Designing an antibody against a Chryseobacterium T9SS type A sorting domain

The surface this antibody Fv covers is a patch of beta strands and adjoining loops on a T9SS type A sorting domain-containing protein from Chryseobacterium. It mixes hydrophobic, polar and charged side chains. All structures and binding effects described here are computed predictions, not measurements.

Target sequence: MENKAYVNANRDGFIISNKNNSNQFEYSILSIDGKEITKGFTNYNKNIDLSKFRKGTYIFRFKNEKGVLESVKIARQ

Starting design: VH: EVQLVQSGAEVKKPGASVKVSCKASGYTFTKYYMHWVRQAPGQGLEWIGGINPESGETKYRQKFQGRVTMTADTSTSTVYMELSSLRSEDTAVYYCARTPFDEETNIYRLALGVWGQGTLVTVSS VL: DVQVTQSPSSLSASVGDRVTITCRSSQSLTAFFGIRRLSWYLHKPGKAPQLLIYEASNRASGVPDRFSGSGSGTDFTLTISSLQPEDFATYYCMQTGNGQWTFGQGTKVEIK

Predicted starting complex, target first:
């Protein structure tokens, strides 16, 4: 069984965990009002840097390894 | 059972302020953003803004910036919306509403899934 | 500044009728990953609004399958396949693009 764990950003970064793989995935980041800020590619278990973002809450959307869209609340403190 | 219960109707004069409360129950209060929407008589629905109850971070519709303040009290699971410098066109029913969020799938959707019963605010001279 | 306009503003219908309501956006509502940033709501006087459809075509939990949504880009449709007595209400679309959420002006569905 594949478990996912998310490490919410404490200050300016976070990780999307996947203990079975470190594959690349496509993502986008939105502000809480739905404004699309950026998109790109990153990897599981790799720090996702938010240091250039204003402090606040964001929505992180990504396609998982099964092609299913997921979204999580993240914070830039 | 998820519930959002709002404070009662208010009657105000122009220039005053109003503070409407929305008490949440039946879920983990800090995991869901709370939004406010109003409907003036004969008008459609209008989004006012939202608050992250965990951090207190807010986003307001531009037309309300400077007149609206949203706050949250995690000890009582209550959000508040205060609207100042009231005008007659601020007469409306004010709703709090929560976004859908599925904790099992961790899916966050930009929509308004759970609603309070509404609070009538009347501004008259 | 994204505007959405509903059509018609009102309509009269009978129980069992097929009802179609349209929502047109001033800008495309297609987001990253092809997500369509449009939702539909039902609102009756004296009651809170109810979410019917999110992301253009997905029924919210507990919404009967007679409600369906479709469309992409700037043109979206809510269809009620067989109108029921509880469906006489005002319907709203809402867009969440570009950081400002806006509702359409509403469509009132009245008994004929």
């Amino acid at each position: 069984m594949e478990n996912k764990a998310y490490v919410n950003a404490n200050r300016d970064g976070f990780i999307i965990s996947n203990k079975n793989n470190s594959n690349q995935f496509e993502y986008s980041i939105l502000s809480i009002d739905g404004k699309e800020i950026t998109k790109g590619f990153t990897n599981y278990n790799k720090n996702i840097d938010l240091s250039k973002f204003r402090k606040g809450t964001y929505i992180f959307r990504f396609k998982n390894e099964k092609g299913v869209l997921e979204s999580v609340k993240i914070a830039r403190q | 059972e998820v519930q959002l219960v709002q404070s009662g109707a208010e009657v105000k004069k122009p220039g005053a302020s109003v503070k409407v409360s929305c008490k949440a129950s039946g879920y983990t209060f800090t995991k869901y953003y709370m939004h406010w929407v109003r409907q003036a008589p004969g008008q459609g629905l209008e989004w006012i803004g939202g608050i992250n109850p965990e951090s207190g971070e807010t986003k307001y519709r531009q037309k309300f910036q400077g007149r609206v303040t949203m706050t949250a009290d995690t000890s009582t699971s209550t959000v508040y919306m205060e609207l100042s410098s009231l005008r007659s066109e601020d007469t409306a029913v004010y709703y709090c509403a929560r976004t859908p969020f599925d904790e099992e799938t961790n899916i966050y959707r930009l929509a308004l899934g759970v609603w309070g019963q509404g609070t009538l605010v009347t501004v008259s001279s | 500044d994204v505007q959405v306009t509903q059509s018609p503003s009102s309509l009269s219908a009978s129980v069992g009728d097929r009802v179609t309501i349209t929502c047109r956006s001033s800008q495309s509502l297609t987001a990253f990953f092809g997500i369509r940033r449009l939702s539909w709501y039902l609102h009756k006087p004296g009651k809170a609004p109810q979410l019917l459809i999110y992301e253009a075509s997905n029924r919210a939990s507990g919404v009967p399958d007679r409600f369906s949504g479709s469309g992409s880009g700037t043109d979206f449709t809510l269809t009620i396949s067989s109108l029921q007595p509880e469906d006489f209400a005002t319907y709203y679309c809402m867009q969440t693009g570009n950081g400002q959420w806006t509702f359409g002006q509403g469509t009132k569905v009245e008994i004929k």

Binder residues carry the prefix H: for the heavy chain or L: for the light chain, and target residues have no prefix. Numbering is sequential along each chain. Each variant is built on and compared with the reference, the best design so far. The first reference is the starting design, whose position on the target is uncertain.

1. What does L:F32L do in CDR-L1? Result: Predicted binding is about the same, and the reference stays. Leucine replaces an aromatic ring with a smaller hydrophobic group, but neither design is placed reliably enough to compare contacts.

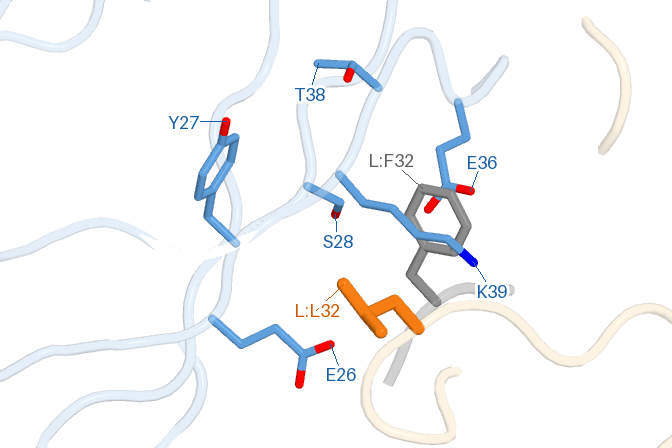
L:F32L is shown with target Glu26, Tyr27, Ser28 and Lys39, with the old side chain gray, the new one orange and target residues blue. In every panel, a dashed line is a polar contact in that particular model; a bond that most other predictions lack is treated as absent in the text.

2. How does H:E54K/H:I107Y/H:Y108I/L:W101M compare? Result: This variant is a poorer predicted binder and is set aside. It reverses a charge in CDR-H2, swaps neighbors in CDR-H3 and removes a large ring from CDR-L3. Without a dependable complex for either design, contacts cannot explain the decline.

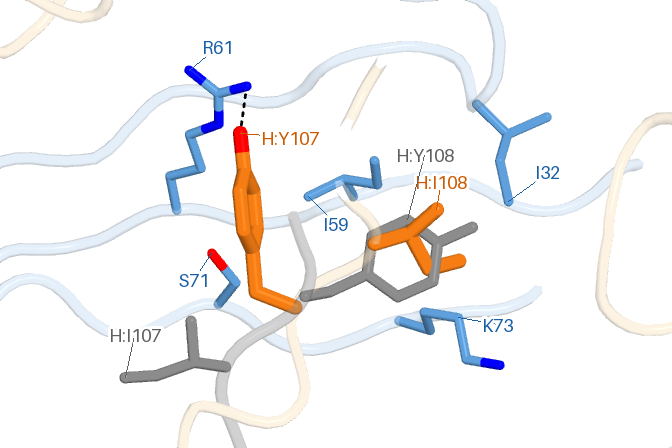
H:Y108I/H:I107Y is shown with target Ile59, Arg61, Ser71 and Lys73.

3. What follows from H:N52D in CDR-H2? Result: The variant is a far better predicted binder and becomes the reference. The antibody now takes a well-defined position, with H:Asp52 forming a salt bridge to Lys73 while resting against Thr57 and hydrogen-bonding to it. Aspartate and asparagine are nearly the same size, so the negative charge beside Lys73 probably explains the gain.

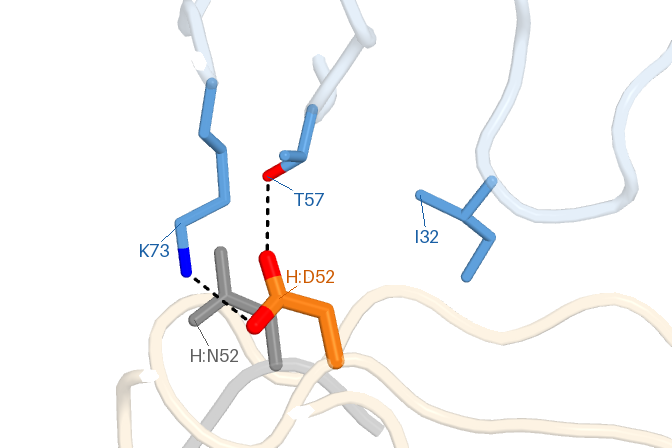
H:N52D is shown with target Ile32, Thr57 and Lys73.

4. What does H:D52W do at the same position? Result: It makes a poorer predicted binder, so aspartate stays. Tryptophan lies against Ile32 and Lys73 but gives up the salt bridge and the hydrogen bond to Thr57. Nearby, H:Tyr33 loses contact with Ile59 and Lys73, and H:Thr30 loses its backbone hydrogen bond to Lys73. New packing by L:Phe32 on Glu36 and Thr38 apparently does not compensate.

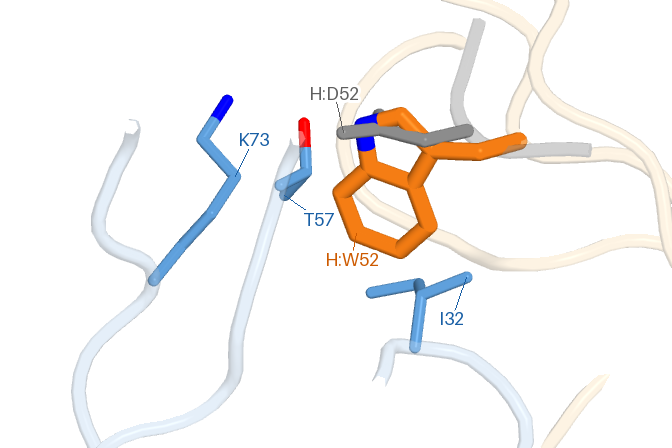
H:D52W is shown with target Ile32, Thr57 and Lys73.

5. How does L:F32H fare in CDR-L1? Result: It is a comparable predicted binder, leaving the reference unchanged. Phenylalanine lies across Glu26, Tyr27, Ser28 and Lys39. Histidine loses Tyr27 but adds hydrogen bonds to Glu26 and Ser28, while elsewhere the salt bridge from L:Arg37 to Glu36 disappears. The gains and losses may roughly cancel.

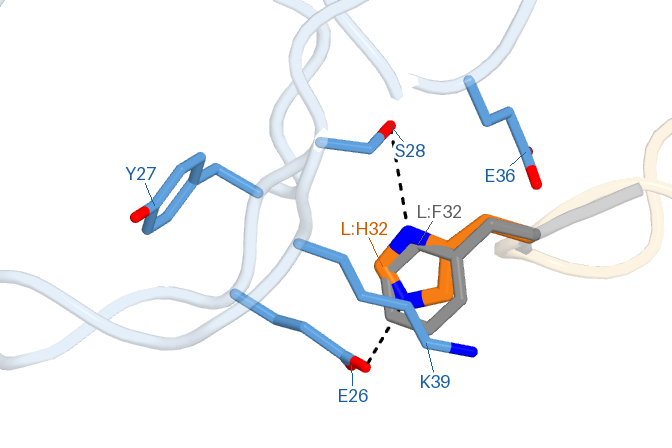
L:F32H is shown with target Glu26, Tyr27, Ser28 and Lys39.

6. What is the effect of L:W101L in CDR-L3? Result: The variant is a poorer predicted binder, and tryptophan is kept. Both side chains touch Asp33 in a target loop, but only tryptophan has a ring NH to donate a hydrogen bond to that residue's backbone. Losing this bond, along with the salt bridge from L:Arg37 to Glu36, plausibly contributes to the decline.

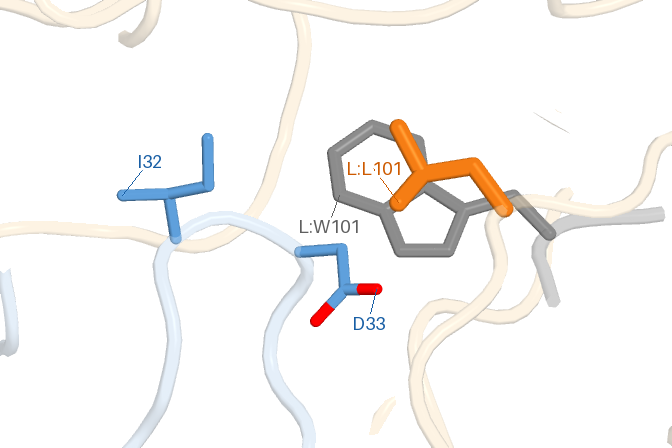
L:W101L is shown with target Ile32 and Asp33.

7. What happens with H:S55G/H:I107Q/H:L110S/L:N98G? Result: The combination is a poorer predicted binder and is dropped. In CDR-H2, glycine removes the hydrogen bond from H:Ser55 to Thr57. The contact of H:Leu110 with Gly34 also goes, as does the faint one of L:Asn98 with Lys35. H:Gln107 adds a hydrogen bond to the Leu69 backbone and reaches Glu70. Shortening the other side chains may outweigh that gain, though no mutation is isolated.

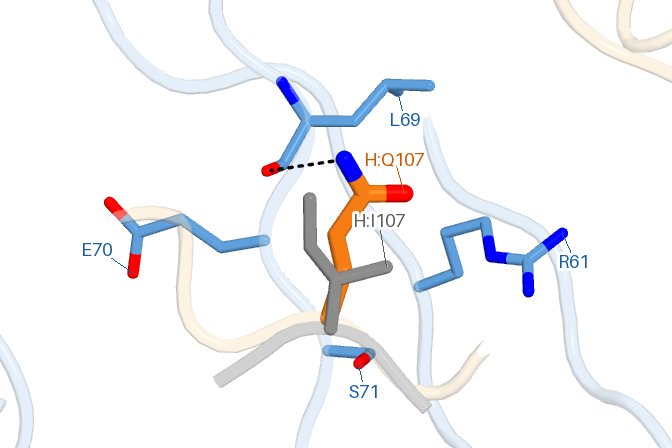
H:I107Q is shown with target Arg61, Leu69, Glu70 and Ser71.

8. Where does H:Y33I/H:D52M/H:Y108Q/L:G99K rank? Result: As a poorer predicted binder, it leaves the reference in place. H:Met52 touches Ile32, Thr57 and Lys73 without aspartate's polar bonds. In CDR-H1, H:Ile33 keeps Ile32 but no longer reaches Ile59 or Lys73. H:Gln108 also loses Lys73, while L:Lys99 settles against Asp33. A looser hold around Lys73 is a likely cause, but the mutations cannot be judged separately.

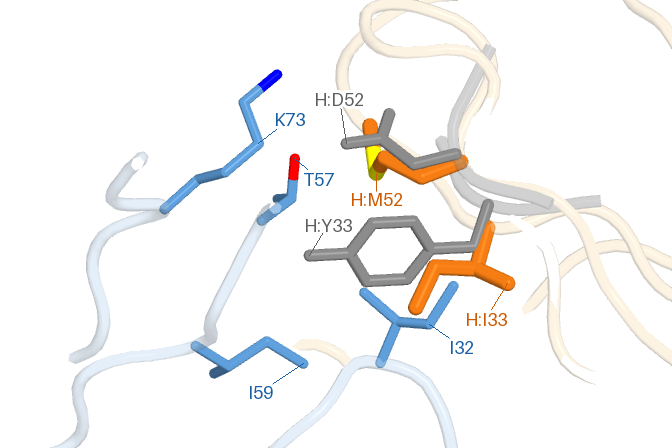
H:D52M/H:Y33I is shown with target Ile32, Thr57, Ile59 and Lys73.

9. What comes of H:D52E/L:F33R/L:R37T/L:G99A? Result: This is a far poorer predicted binder and is not kept. Its placement becomes uncertain, so only the old contacts offer clues. In CDR-L1, L:Phe33 sits among Glu26, Tyr27, Arg61, Phe62, Lys63 and Leu69, a partly hydrophobic site whose basic residues could repel arginine. Glutamate at H:52 keeps the charge but may be too long. Neither explanation is tested alone.

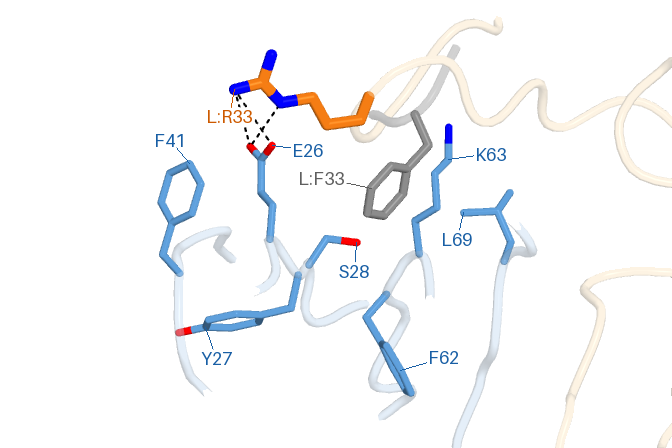
L:F33R is shown with target Glu26, Tyr27, Phe62, Lys63 and Leu69.

10. What does H:Y108D do in CDR-H3? Result: Predicted binding hardly changes, and the reference stands. Tyrosine leans on Lys73 and hydrogen-bonds through its backbone to Arg61, whereas aspartate only grazes Arg61 and Ser71. New hydrogen bonds between H:Asn106 and Ser71 may make up the difference.

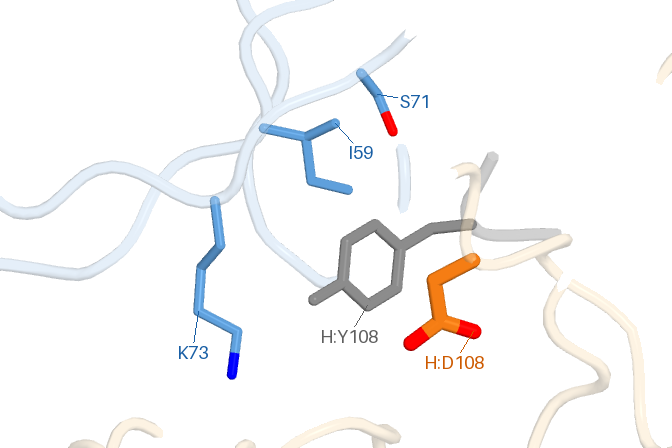
H:Y108D is shown with target Ile59, Ser71 and Lys73.

11. How does H:Y33F fare in CDR-H1? Result: It gives a better predicted binder, which becomes the reference. The ring keeps its contacts with Ile32, Ile59 and Lys73 and now meets Thr57 too. Removing the hydroxyl probably lets it fit more closely against this largely nonpolar patch.

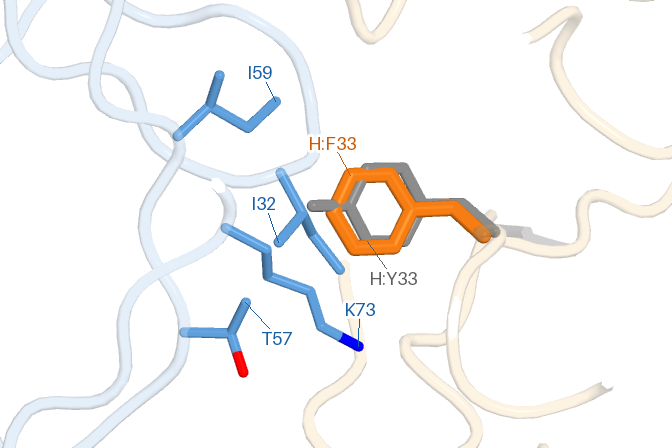
H:Y33F is shown with target Ile32, Thr57, Ile59 and Lys73.

12. What happens with H:E57D/H:I107M/H:Y108F/L:R37T? Result: The variant is a better predicted binder, and all four mutations pass into the reference. In CDR-H2, H:Asp57 keeps glutamate's contacts with Gly56 and the Thr57 backbone and adds a salt bridge to Arg54. H:Met107 extends beyond Leu69 to Arg61 and Glu70. H:Phe108 packs less widely than tyrosine but stays on Lys73, and its backbone hydrogen bond moves from Arg61 to Ser71. L:Thr37 gives up arginine's bonds to Gly34 and Glu36, but also removes a positive charge near Arg61. Better charge matching and methionine's reach may both help, although no single mutation can be credited.

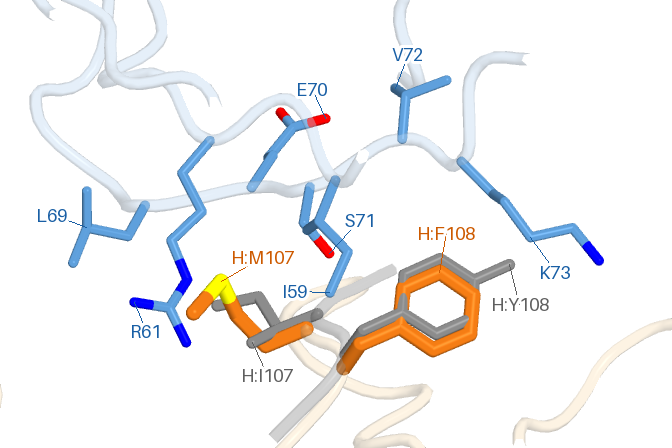
H:Y108F/H:I107M is shown with target Arg61, Leu69, Glu70, Ser71 and Lys73.

13. What is the effect of H:T30E in CDR-H1? Result: The variant is a similar predicted binder, so threonine stays. Either residue hydrogen-bonds to Lys73 through its own backbone, which likely explains why the side chain matters little.

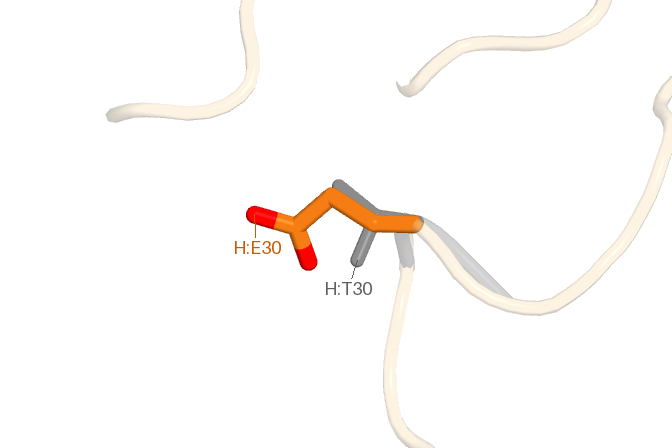
H:T30E is shown with no target residue near enough to draw.

14. How does H:F33L/H:D52K/L:F33N/L:G99F compare? Result: A far poorer predicted binder emerges, and the reference is retained. No reliable complex is found. In the reference arrangement, H:Lys52 would bring a positive charge up to Lys73, and both chains would lose a broadly packed phenylalanine at position 33. Any of these changes, or the added bulk at L:99, could contribute.

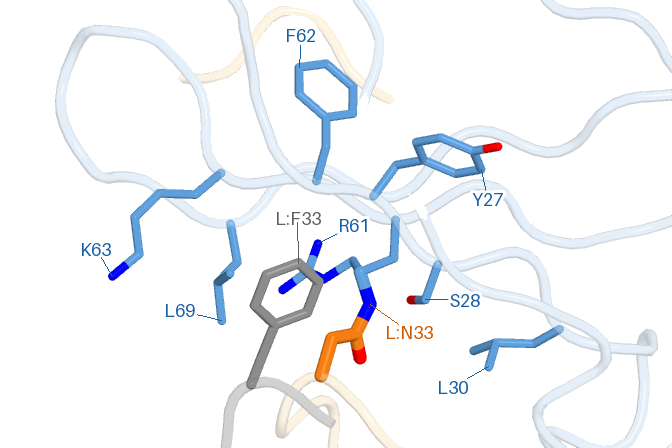
L:F33N is shown with target Tyr27, Arg61, Phe62, Lys63 and Leu69.

15. What follows from H:D52H/H:D57Y/L:I35Q/L:G99Y? Result: This too is a far poorer predicted binder and is discarded. It removes the acidic partners of Lys73 and Arg54, and puts a polar amide where L:Ile35 of CDR-L1 meets Arg61 and Leu69. These losses are plausible causes, but the variant cannot be positioned with confidence, so its new contacts are unknown.

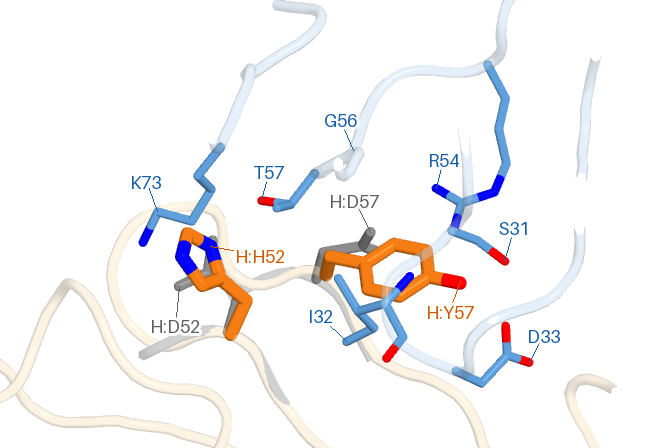
H:D57Y/H:D52H is overlaid on the reference pose, with target Ile32, Arg54, Thr57 and Lys73.

16. What does L:G99N do in CDR-L3? Result: Predicted binding stays level, and glycine is kept. Asparagine turns glancing contacts with Asp33 and Lys35 into firmer packing, yet the extra contact brings no evident benefit.

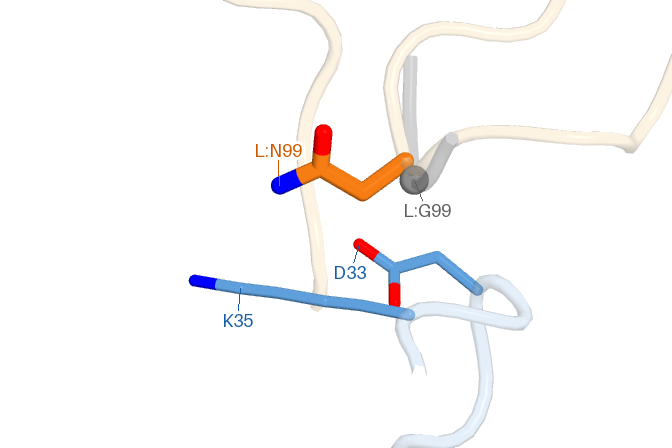
L:G99N is shown with target Asp33 and Lys35.

17. How does H:K59S fare in CDR-H2? Result: It is neither a better nor a poorer predicted binder, and the reference holds. Serine keeps lysine's contacts with Ile32 and Asp33, adds a hydrogen bond to Asp33 and removes a positive charge near Arg54. These changes look favorable, so the contacts do not explain the tie.

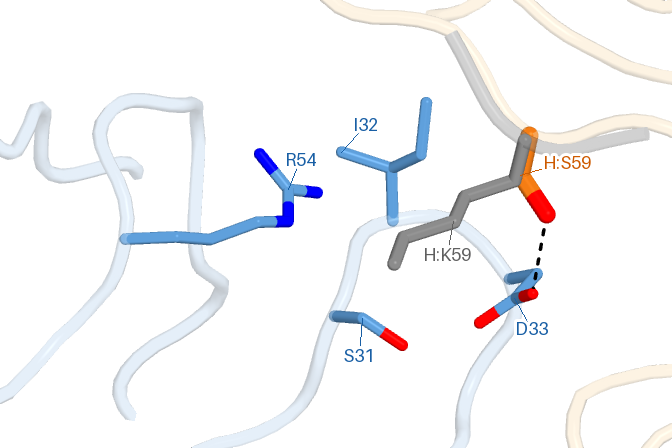
H:K59S is shown with target Ile32, Asp33 and Arg54.

The best design overall is variant 12, which carries H:Y33F/H:N52D/H:E57D/H:I107M/H:Y108F/L:R37T. It is a far better predicted binder than the start, and its interface is modelled with confidence.

Final design: VH: EVQLVQSGAEVKKPGASVKVSCKASGYTFTKYFMHWVRQAPGQGLEWIGGIDPESGDTKYRQKFQGRVTMTADTSTSTVYMELSSLRSEDTAVYYCARTPFDEETNMFRLALGVWGQGTLVTVSS VL: DVQVTQSPSSLSASVGDRVTITCRSSQSLTAFFGIRTLSWYLHKPGKAPQLLIYEASNRASGVPDRFSGSGSGTDFTLTISSLQPEDFATYYCMQTGNGQWTFGQGTKVEIK

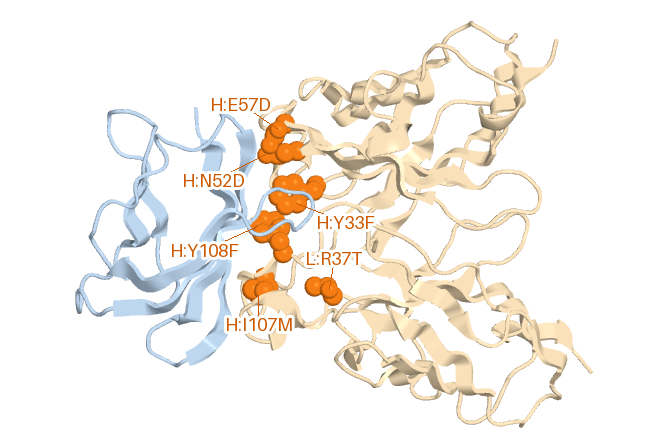
The whole final complex is shown with the target pale blue, the binder pale orange and side chains that differ from the start as orange spheres.

For this target, the predictions favor an acidic CDR-H2 facing Lys73 and Arg54. Aspartate at H:52 has the clearest support, pairing with Lys73 and hydrogen-bonding to Thr57. Around it, H:Glu54 and H:Asp57 form salt bridges and H:Ser55 bonds to Thr57, though these positions are varied only in combinations. Single mutations also support phenylalanine over tyrosine at H:33, against Ile32 and Ile59, and tryptophan at L:101, against the Asp33 backbone.

With less direct evidence, the predictions favor hydrophobic side chains around Leu69 and Arg61, supplied by L:Phe33, L:Ile35 and H:Met107, beside backbone hydrogen bonds from CDR-H3 to Ser71. Positions H:30, H:59, H:108, L:32 and L:99 tolerate the single mutations tried. The predictions argue against replacing H:Asp52, especially with a neutral or basic residue, and against giving up the aromatic rings at H:33, L:33 and L:101.